Target, a NUDIX hydrolase domain-like protein from Ophiocordyceps: MDINTFREEWARVHCEYNERVETLSRRKNELITSISQLSHQLSELNRLASTSERQRSAILFRRPVSHRGRFNLGCLGEDMAVMVSRTQDLTRSKEAAEAELRDVEAQLTAARVRFARELSRLRQ

Starting design, a 90-residue minibinder: SEIEEAAKNLVKAAYEYFGGDKEKAKEFLKKVAEMSDDELFELFLEAFAEAEEEESMKTIRLGFALAGILETGDVEKAKEELRKLIEELQ

Folding the sequences together gives this model.
């Protein structure tokens, strides 16, 4: 292999590697941001759920439960059901994003191996 | 066997790169054997960048030998083979 052929193939393979890494790194950063946002949303829902549970406990501590207390328990039950459903949705979204992040990181590692492999073939 | 060949090729390329200076080649190989995966990948990039600029066939062959290590996908086993070969050097 002459030096000019080496330079041309190195430039091509290096450029392909850099483009692949840039694409994967952008997606990696997007996923990190998305996971952080989902984590903050889940933390807020957990705080709200804790507040609702304390309110429920306060109503139930005052026996017998009044008519207003029974109405408030109904409203809390509906709000807590919505929070559970949303928590489940956000958890699934976060888990999917985390799985994709692991896949992107695996693809970054594979890109290094492929880059090295392509250059090794030029040895011929 | 593939990993053994990659390690042997790196030893050969290092000797050539240092002009047959066994002590310099051995010192270099010891450093490579201690490198993290990231450090080894950066060395690989540096070798090919140098080879592109300098028209040095010795540097190109060193780059190919480093690429051979990285393409195995098991850099730790390749470093183990390298350490074994280093102990056998004069």
């Amino acid at each position: 292999m002459d030096i000019n052929t080496f330079r041309e193939e190195w430039a091509r393979v290096h450029c392909e590697y850099n483009e692949r890494v840039e694409t994967l790194s952008r997606r990696k950063n997007e996923l990190i941001t998305s996971i952080s946002q989902l984590s903050h949303q889940l933390s807020e829902l957990n705080r709200l759920a804790s507040t609702s549970e304390r309110q429920r406990s306060a109503i139930l501590f005052r026996r017998p439960v009044s008519h207003r207390g029974r109405f408030n328990l109904g409203c809390l039950g509906e709000d807590m059901a919505v929070m559970v459903s949303r928590t489940q949705d956000l958890t699934r979204s976060k888990e999917a994003a985390e799985a994709e992040l692991r896949d992107v990181e695996a693809q970054l590692t594979a890109a290094r191996v492929r880059f090295a492999r392509e250059l090794s073939r030029l040895r011929q | 066997s593939e990993i053994e060949e990659a390690a042997k090729n790196l030893v050969k390329a290092a000797y050539e790169y240092f002009g047959g200076d066994k002590e310099k080649a051995k010192e270099f190989l010891k450093k490579v054997a201690e490198m993290s995966d990231d450090e080894l990948f950066e060395l690989f990039l540096e070798a090919f960048a140098e080879a592109e600029e300098e028209e040095s066939m010795k540097t190109i062959r060193l780059g190919f030998a480093l690429a051979g290590i990285l393409e195995t996908g098991d850099v730790e086993k390749a470093k183990e083979e390298l350490r074994k070969l280093i102990e056998e050097l004069q």

The site lay on two helical stretches of the target. One, near the N-terminus, presented Ile3, Phe6, Arg7, Trp10 and Tyr17. The other presented Phe115, Ala116, Leu119 and Leu122, with Arg112, Arg117 and the loop residue Arg123 adding positive charge. All structures here were computer models, and the binding effects were predicted from them, not measured. The starting design, which could not be placed reliably on the target, was the first reference, meaning the best design so far, on which each trial was built.

Trial 1, Ala67Ile + Leu70Met, ranked about level with the reference and was not kept. On binder helix 4, Ile67 rested against target Leu119, while Met70 found no consistent partner. The effects of the two edits could not be separated.

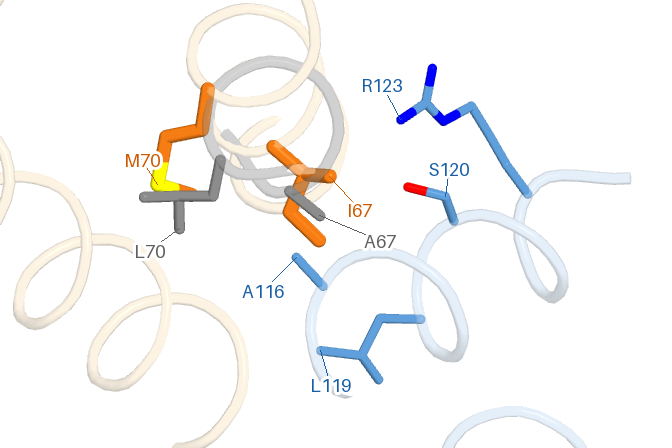
Ala67Ile + Leu70Met, with old side chains in gray, new ones in orange and target Ala116, Leu119, Ser120 and Arg123 in blue. In every panel, a dashed line is a polar contact in that particular model; only those that persist from model to model count as bonds in the text.

Trial 2, Phe64Tyr, was predicted to diminish binding and was dropped. It added a hydroxyl to a ring on helix 4. Burying an unpaired hydroxyl is costly, but neither version docked convincingly, so that explanation remained a guess.

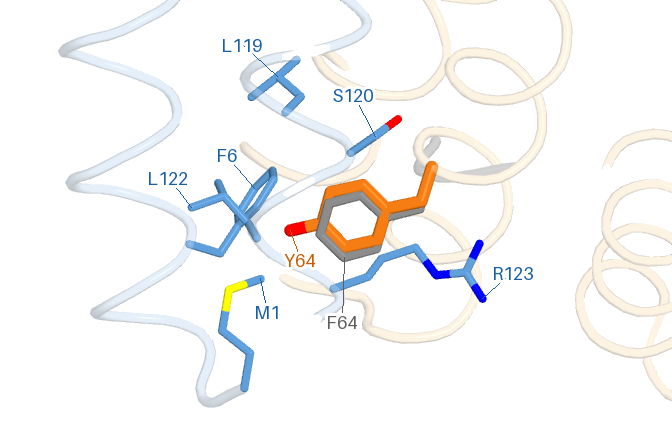
Phe64Tyr with target Met1, Phe6, Leu119, Leu122 and Arg123.

Leu45Lys, in trial 3, ranked worse, so leucine stayed. Again there was no dependable binding mode to inspect. Putting a charge in place of this hydrophobic helix 3 side chain may have removed useful nonpolar surface, and lysine is an awkward match for an arginine-rich site.

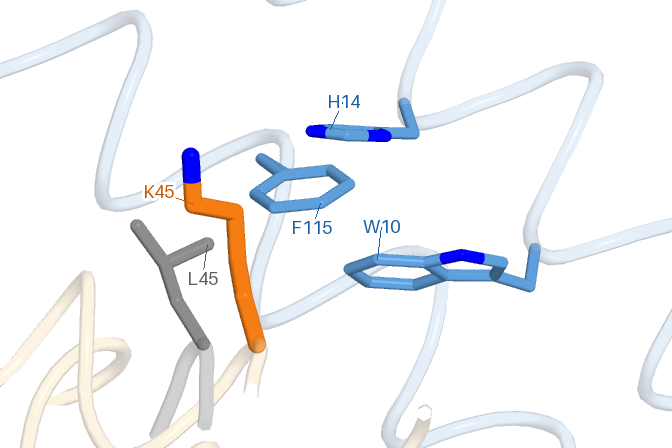
Leu45Lys with target Trp10, His14 and Phe115.

Trial 4, Leu70Val, was predicted to boost binding and became the reference. The binder now took up a defined position, with Val70 on helix 4 against target Ala116. Alanine's tiny side chain lets helices approach closely, and compact valine probably suited that spacing better than leucine did.

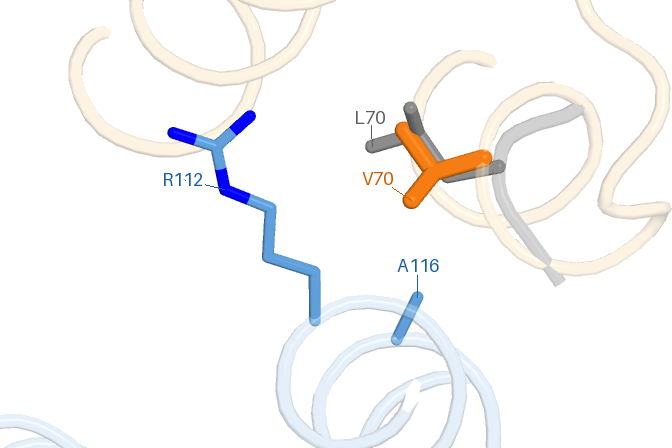
Leu70Val with target Arg112 and Ala116.

In trial 5, Ala51Leu left the ranking essentially unchanged and was set aside. Ala51 on helix 3 had touched only target Phe6, whereas leucine also reached Arg7 and Trp10 and made a backbone hydrogen bond with Arg7. Binder Phe64 and Val70 picked up target Phe6 and Arg112, respectively. However, binder Glu52 lost its hydrogen bonds to target Arg7 and Trp10 and its packing against Trp10, so gains and losses may have cancelled.

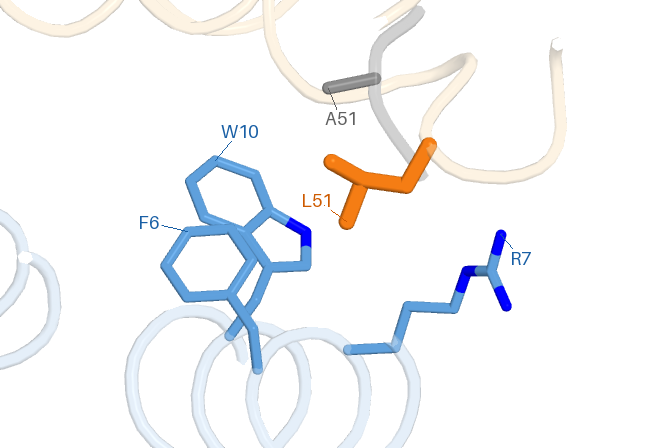
Ala51Leu with target Phe6, Arg7 and Trp10.

With Glu55Gly, trial 6 was expected to be a stronger binder, and the edit was carried forward. This loop glutamate had lain against target Ile3 and Arg7, forming a salt bridge with the latter. Glycine hardly reached either, but binder Glu53 gained a backbone hydrogen bond with Arg7. An exposed salt bridge is often worth little, and glycine's conformational freedom may have let the loop settle more comfortably.

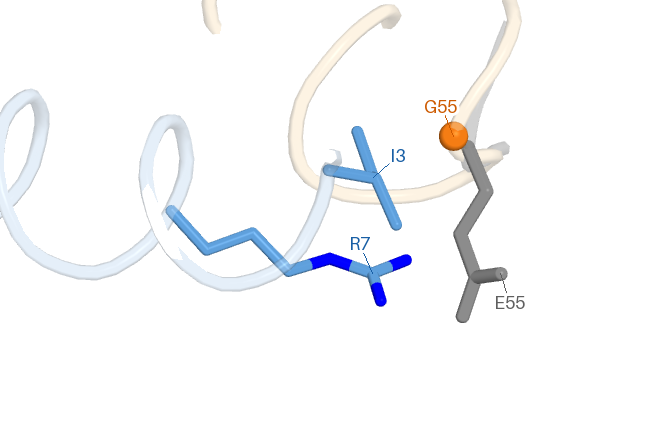
Glu55Gly with target Ile3 and Arg7.

Trial 7, Glu71Ala, made no real difference to predicted binding, and the reference stood. Alanine on helix 4 gave up a hydrogen bond to target Ser120 but preserved the packing against Ala116 and Arg117 and the backbone hydrogen bond with Arg117. The carboxylate apparently added little on balance.

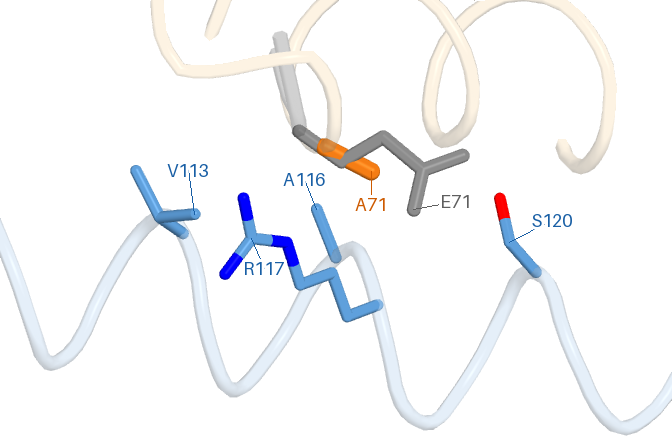
Glu71Ala with target Val113, Ala116, Arg117 and Ser120.

Phe64Ala, in trial 8, ranked about the same and was not adopted. The ring had touched target Met1, Leu119, Leu122 and Arg123, while alanine met just Ser120 and Arg123. Neighbours may have compensated: binder Ala67 gained contact with target Leu119 and Ser120, and binder Glu71 traded its backbone hydrogen bond with target Arg117 for a salt bridge. Binder Glu53, though, lost its bond with target Arg7.

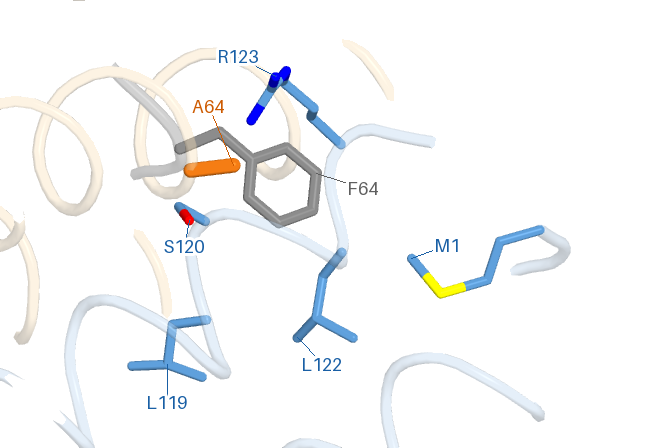
Phe64Ala with target Met1, Leu119, Ser120, Leu122 and Arg123.

Trial 9, Asp38Gln, was predicted to diminish binding sharply and was discarded. Asp38 on helix 3 had formed a salt bridge with target Arg112. With the longer, neutral glutamine, the binder no longer had a reliable placement, suggesting that this charge pair, unlike the one at binder position 55, helped anchor it.

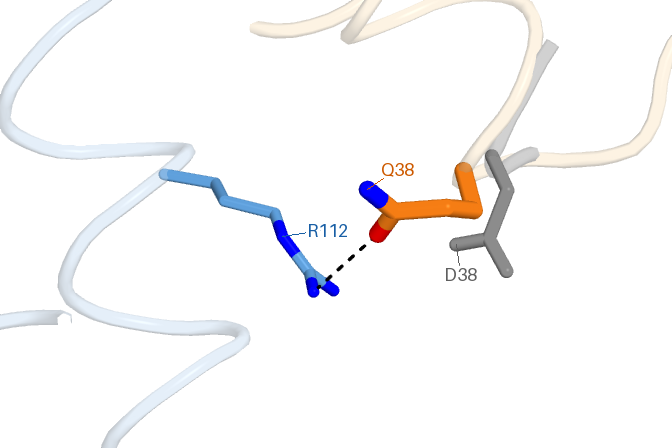
Asp38Gln with target Arg112.

Trial 10 combined Phe48Tyr + Phe64Leu and ranked far worse, so neither edit was kept. Phe48 on helix 3 had sat among target Phe6, Trp10 and Leu119, bridging both stretches of the site, and Phe64 had covered the patch around target Leu122. The variant lacked a clear binding mode. Since position 64 had tolerated alanine, a hydroxyl in the nonpolar surroundings of position 48 was a plausible cause, but neither edit was tested alone.

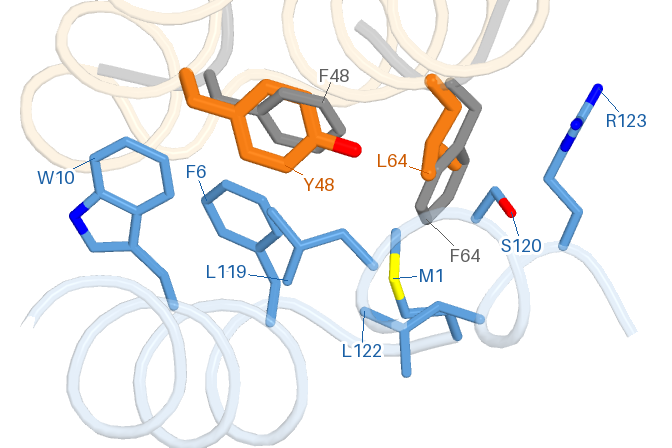
Phe48Tyr + Phe64Leu with target Met1, Phe6, Trp10, Leu119, Leu122 and Arg123.

The Phe41Trp variant of trial 11 was expected to be a much weaker binder and was dropped. Phe41 on helix 3 had nestled among target Tyr17, Arg112 and Phe115. With tryptophan the docking became uncertain, perhaps because the larger indole did not fit a space that suited a single ring.

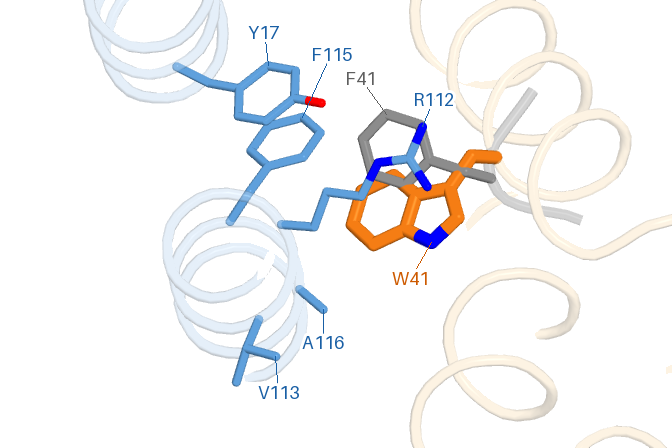
Phe41Trp with target Tyr17, Arg112, Val113, Phe115 and Ala116.

Trial 12, Phe44Met, ranked better and gave the next reference. Phenylalanine on helix 3 had contacted target Phe115, Ala116 and Leu119. Methionine retained only Phe115, and binder Glu71 lost its backbone hydrogen bond with target Arg117. The contacts therefore did not explain the gain, although a flexible side chain might have eased crowding.

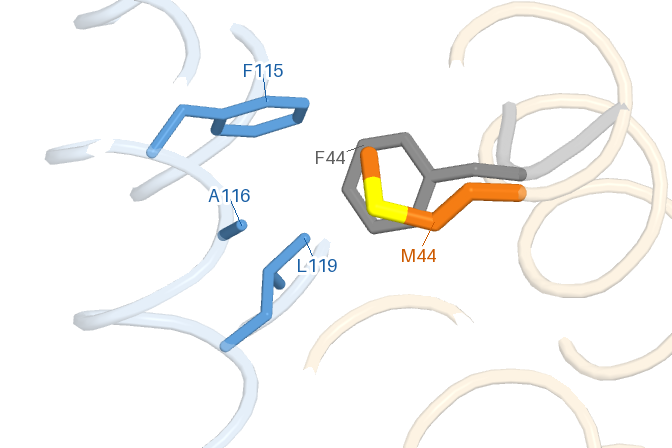
Phe44Met with target Phe115, Ala116 and Leu119.

In trial 13, Ile60Tyr was predicted to diminish binding greatly and was rejected. Ile60 on helix 4 had leaned on target Phe6, but the tyrosine variant could not be positioned with confidence. There was probably too little room for a long aromatic side chain with a polar tip.

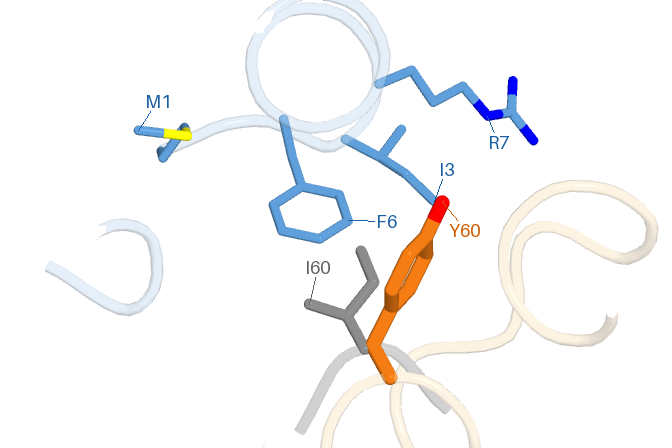
Ile60Tyr with target Met1, Ile3, Phe6 and Arg7.

Asn9Tyr, in trial 14, ranked on a par with the reference and was left out. Asparagine on helix 1 had only grazed target Arg123, whereas tyrosine lay against it. Aromatic rings can pair well with arginine, but this one sat at the end of the target chain, where mobility may have limited any benefit.

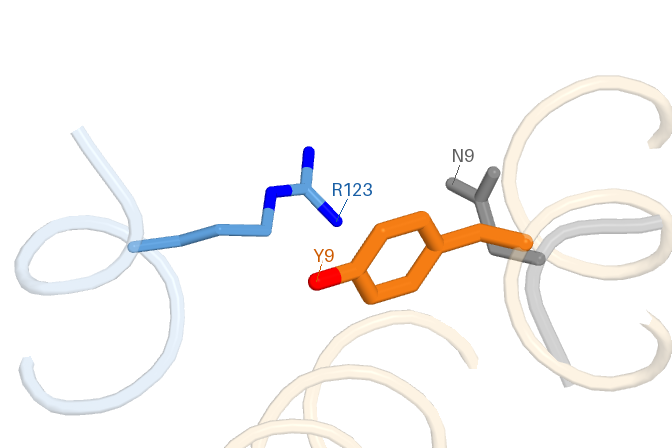
Asn9Tyr with target Arg123.

Trial 15, Glu52Tyr, was expected to bind about as well as the reference, and glutamate stayed. Both residues at this helix 3 position contacted target Arg7 and Trp10 and made a backbone hydrogen bond with Arg7. Those interactions seemed not to require a negative charge.

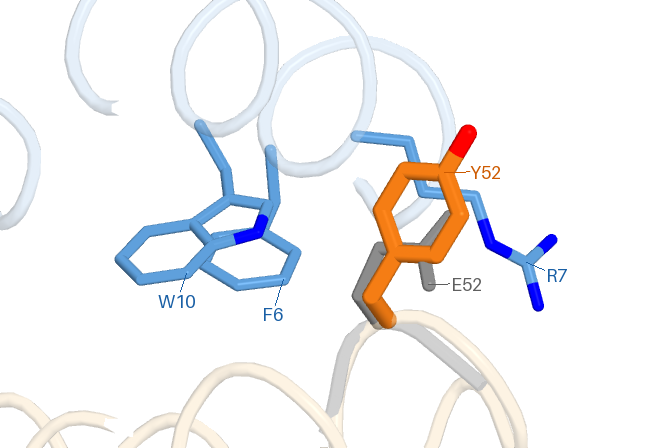
Glu52Tyr with target Phe6, Arg7 and Trp10.

Trial 16, Ile60Val + Glu71Ala, was predicted to boost binding, and both helix 4 edits were kept. Val60 still touched target Phe6. Ala71 stayed against target Ala116 and Arg117, losing the Ser120 hydrogen bond but restoring the backbone bond with Arg117. Binder Glu52 gained a hydrogen bond to target Trp10 while ceasing to pack against Arg7. Binder Ala51 lost target Phe6, and binder Glu53 lost its bond with Arg7. Glu71Ala alone had been neutral on an earlier reference, which hinted at a role for valine or the combination, but Ile60Val was never isolated.

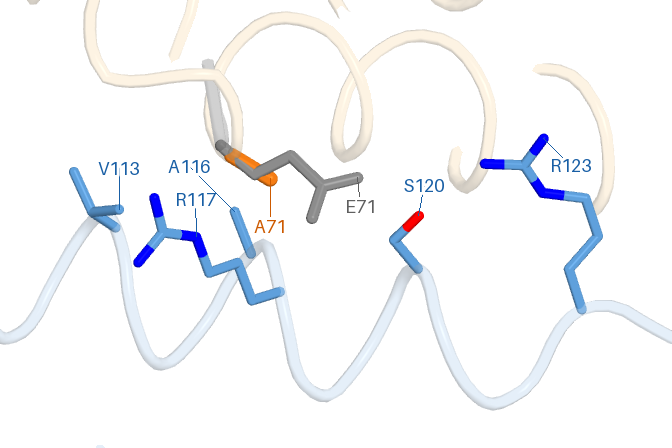
Glu71Ala with target Val113, Ala116, Arg117, Ser120 and Arg123.

The best design overall carried Phe44Met + Glu55Gly + Ile60Val + Leu70Val + Glu71Ala. It ranked far better than the start and had a confidently modelled interface.

Its sequence: SEIEEAAKNLVKAAYEYFGGDKEKAKEFLKKVAEMSDDELFELMLEAFAEAEEEGSMKTVRLGFALAGIVATGDVEKAKEELRKLIEELQ

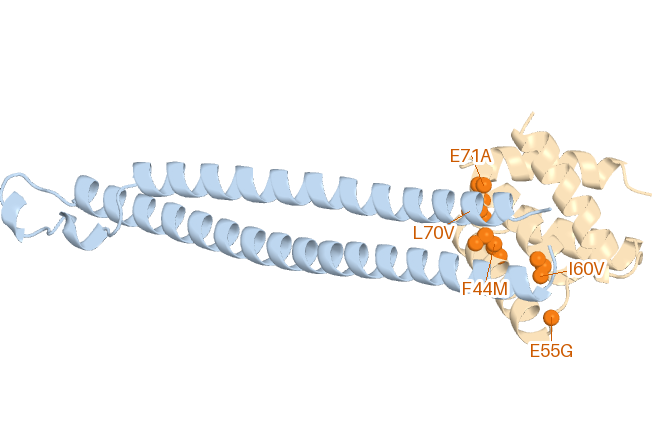
The final complex, with the target in pale blue, the binder in pale orange and side chains that differ from the start as orange spheres.

For this target, the predictions favored a closely fitted hydrophobic face on binder helices 3 and 4, with an acidic residue at position 38 opposite target Arg112. Helix 3 supplied Phe41 for target Tyr17 and Phe115, and Phe48 for target Phe6, Trp10 and Leu119, with flexible Met44 and nonpolar Leu45 beside target Phe115. On helix 4, Met57 met target Ile3 and Val60 met target Phe6, while small side chains at 67, 70 and 71 surrounded target Ala116. Glycine was preferred to glutamate at loop position 55.

Larger side chains at binder positions 9, 51 and 52 brought no predicted gain, and position 64 accepted phenylalanine or alanine. The changes to avoid, by these predictions, were neutral glutamine at 38, bulky rings such as tryptophan at 41 or tyrosine at 60, lysine at 45, tyrosine at 64, and the Phe48Tyr + Phe64Leu pair.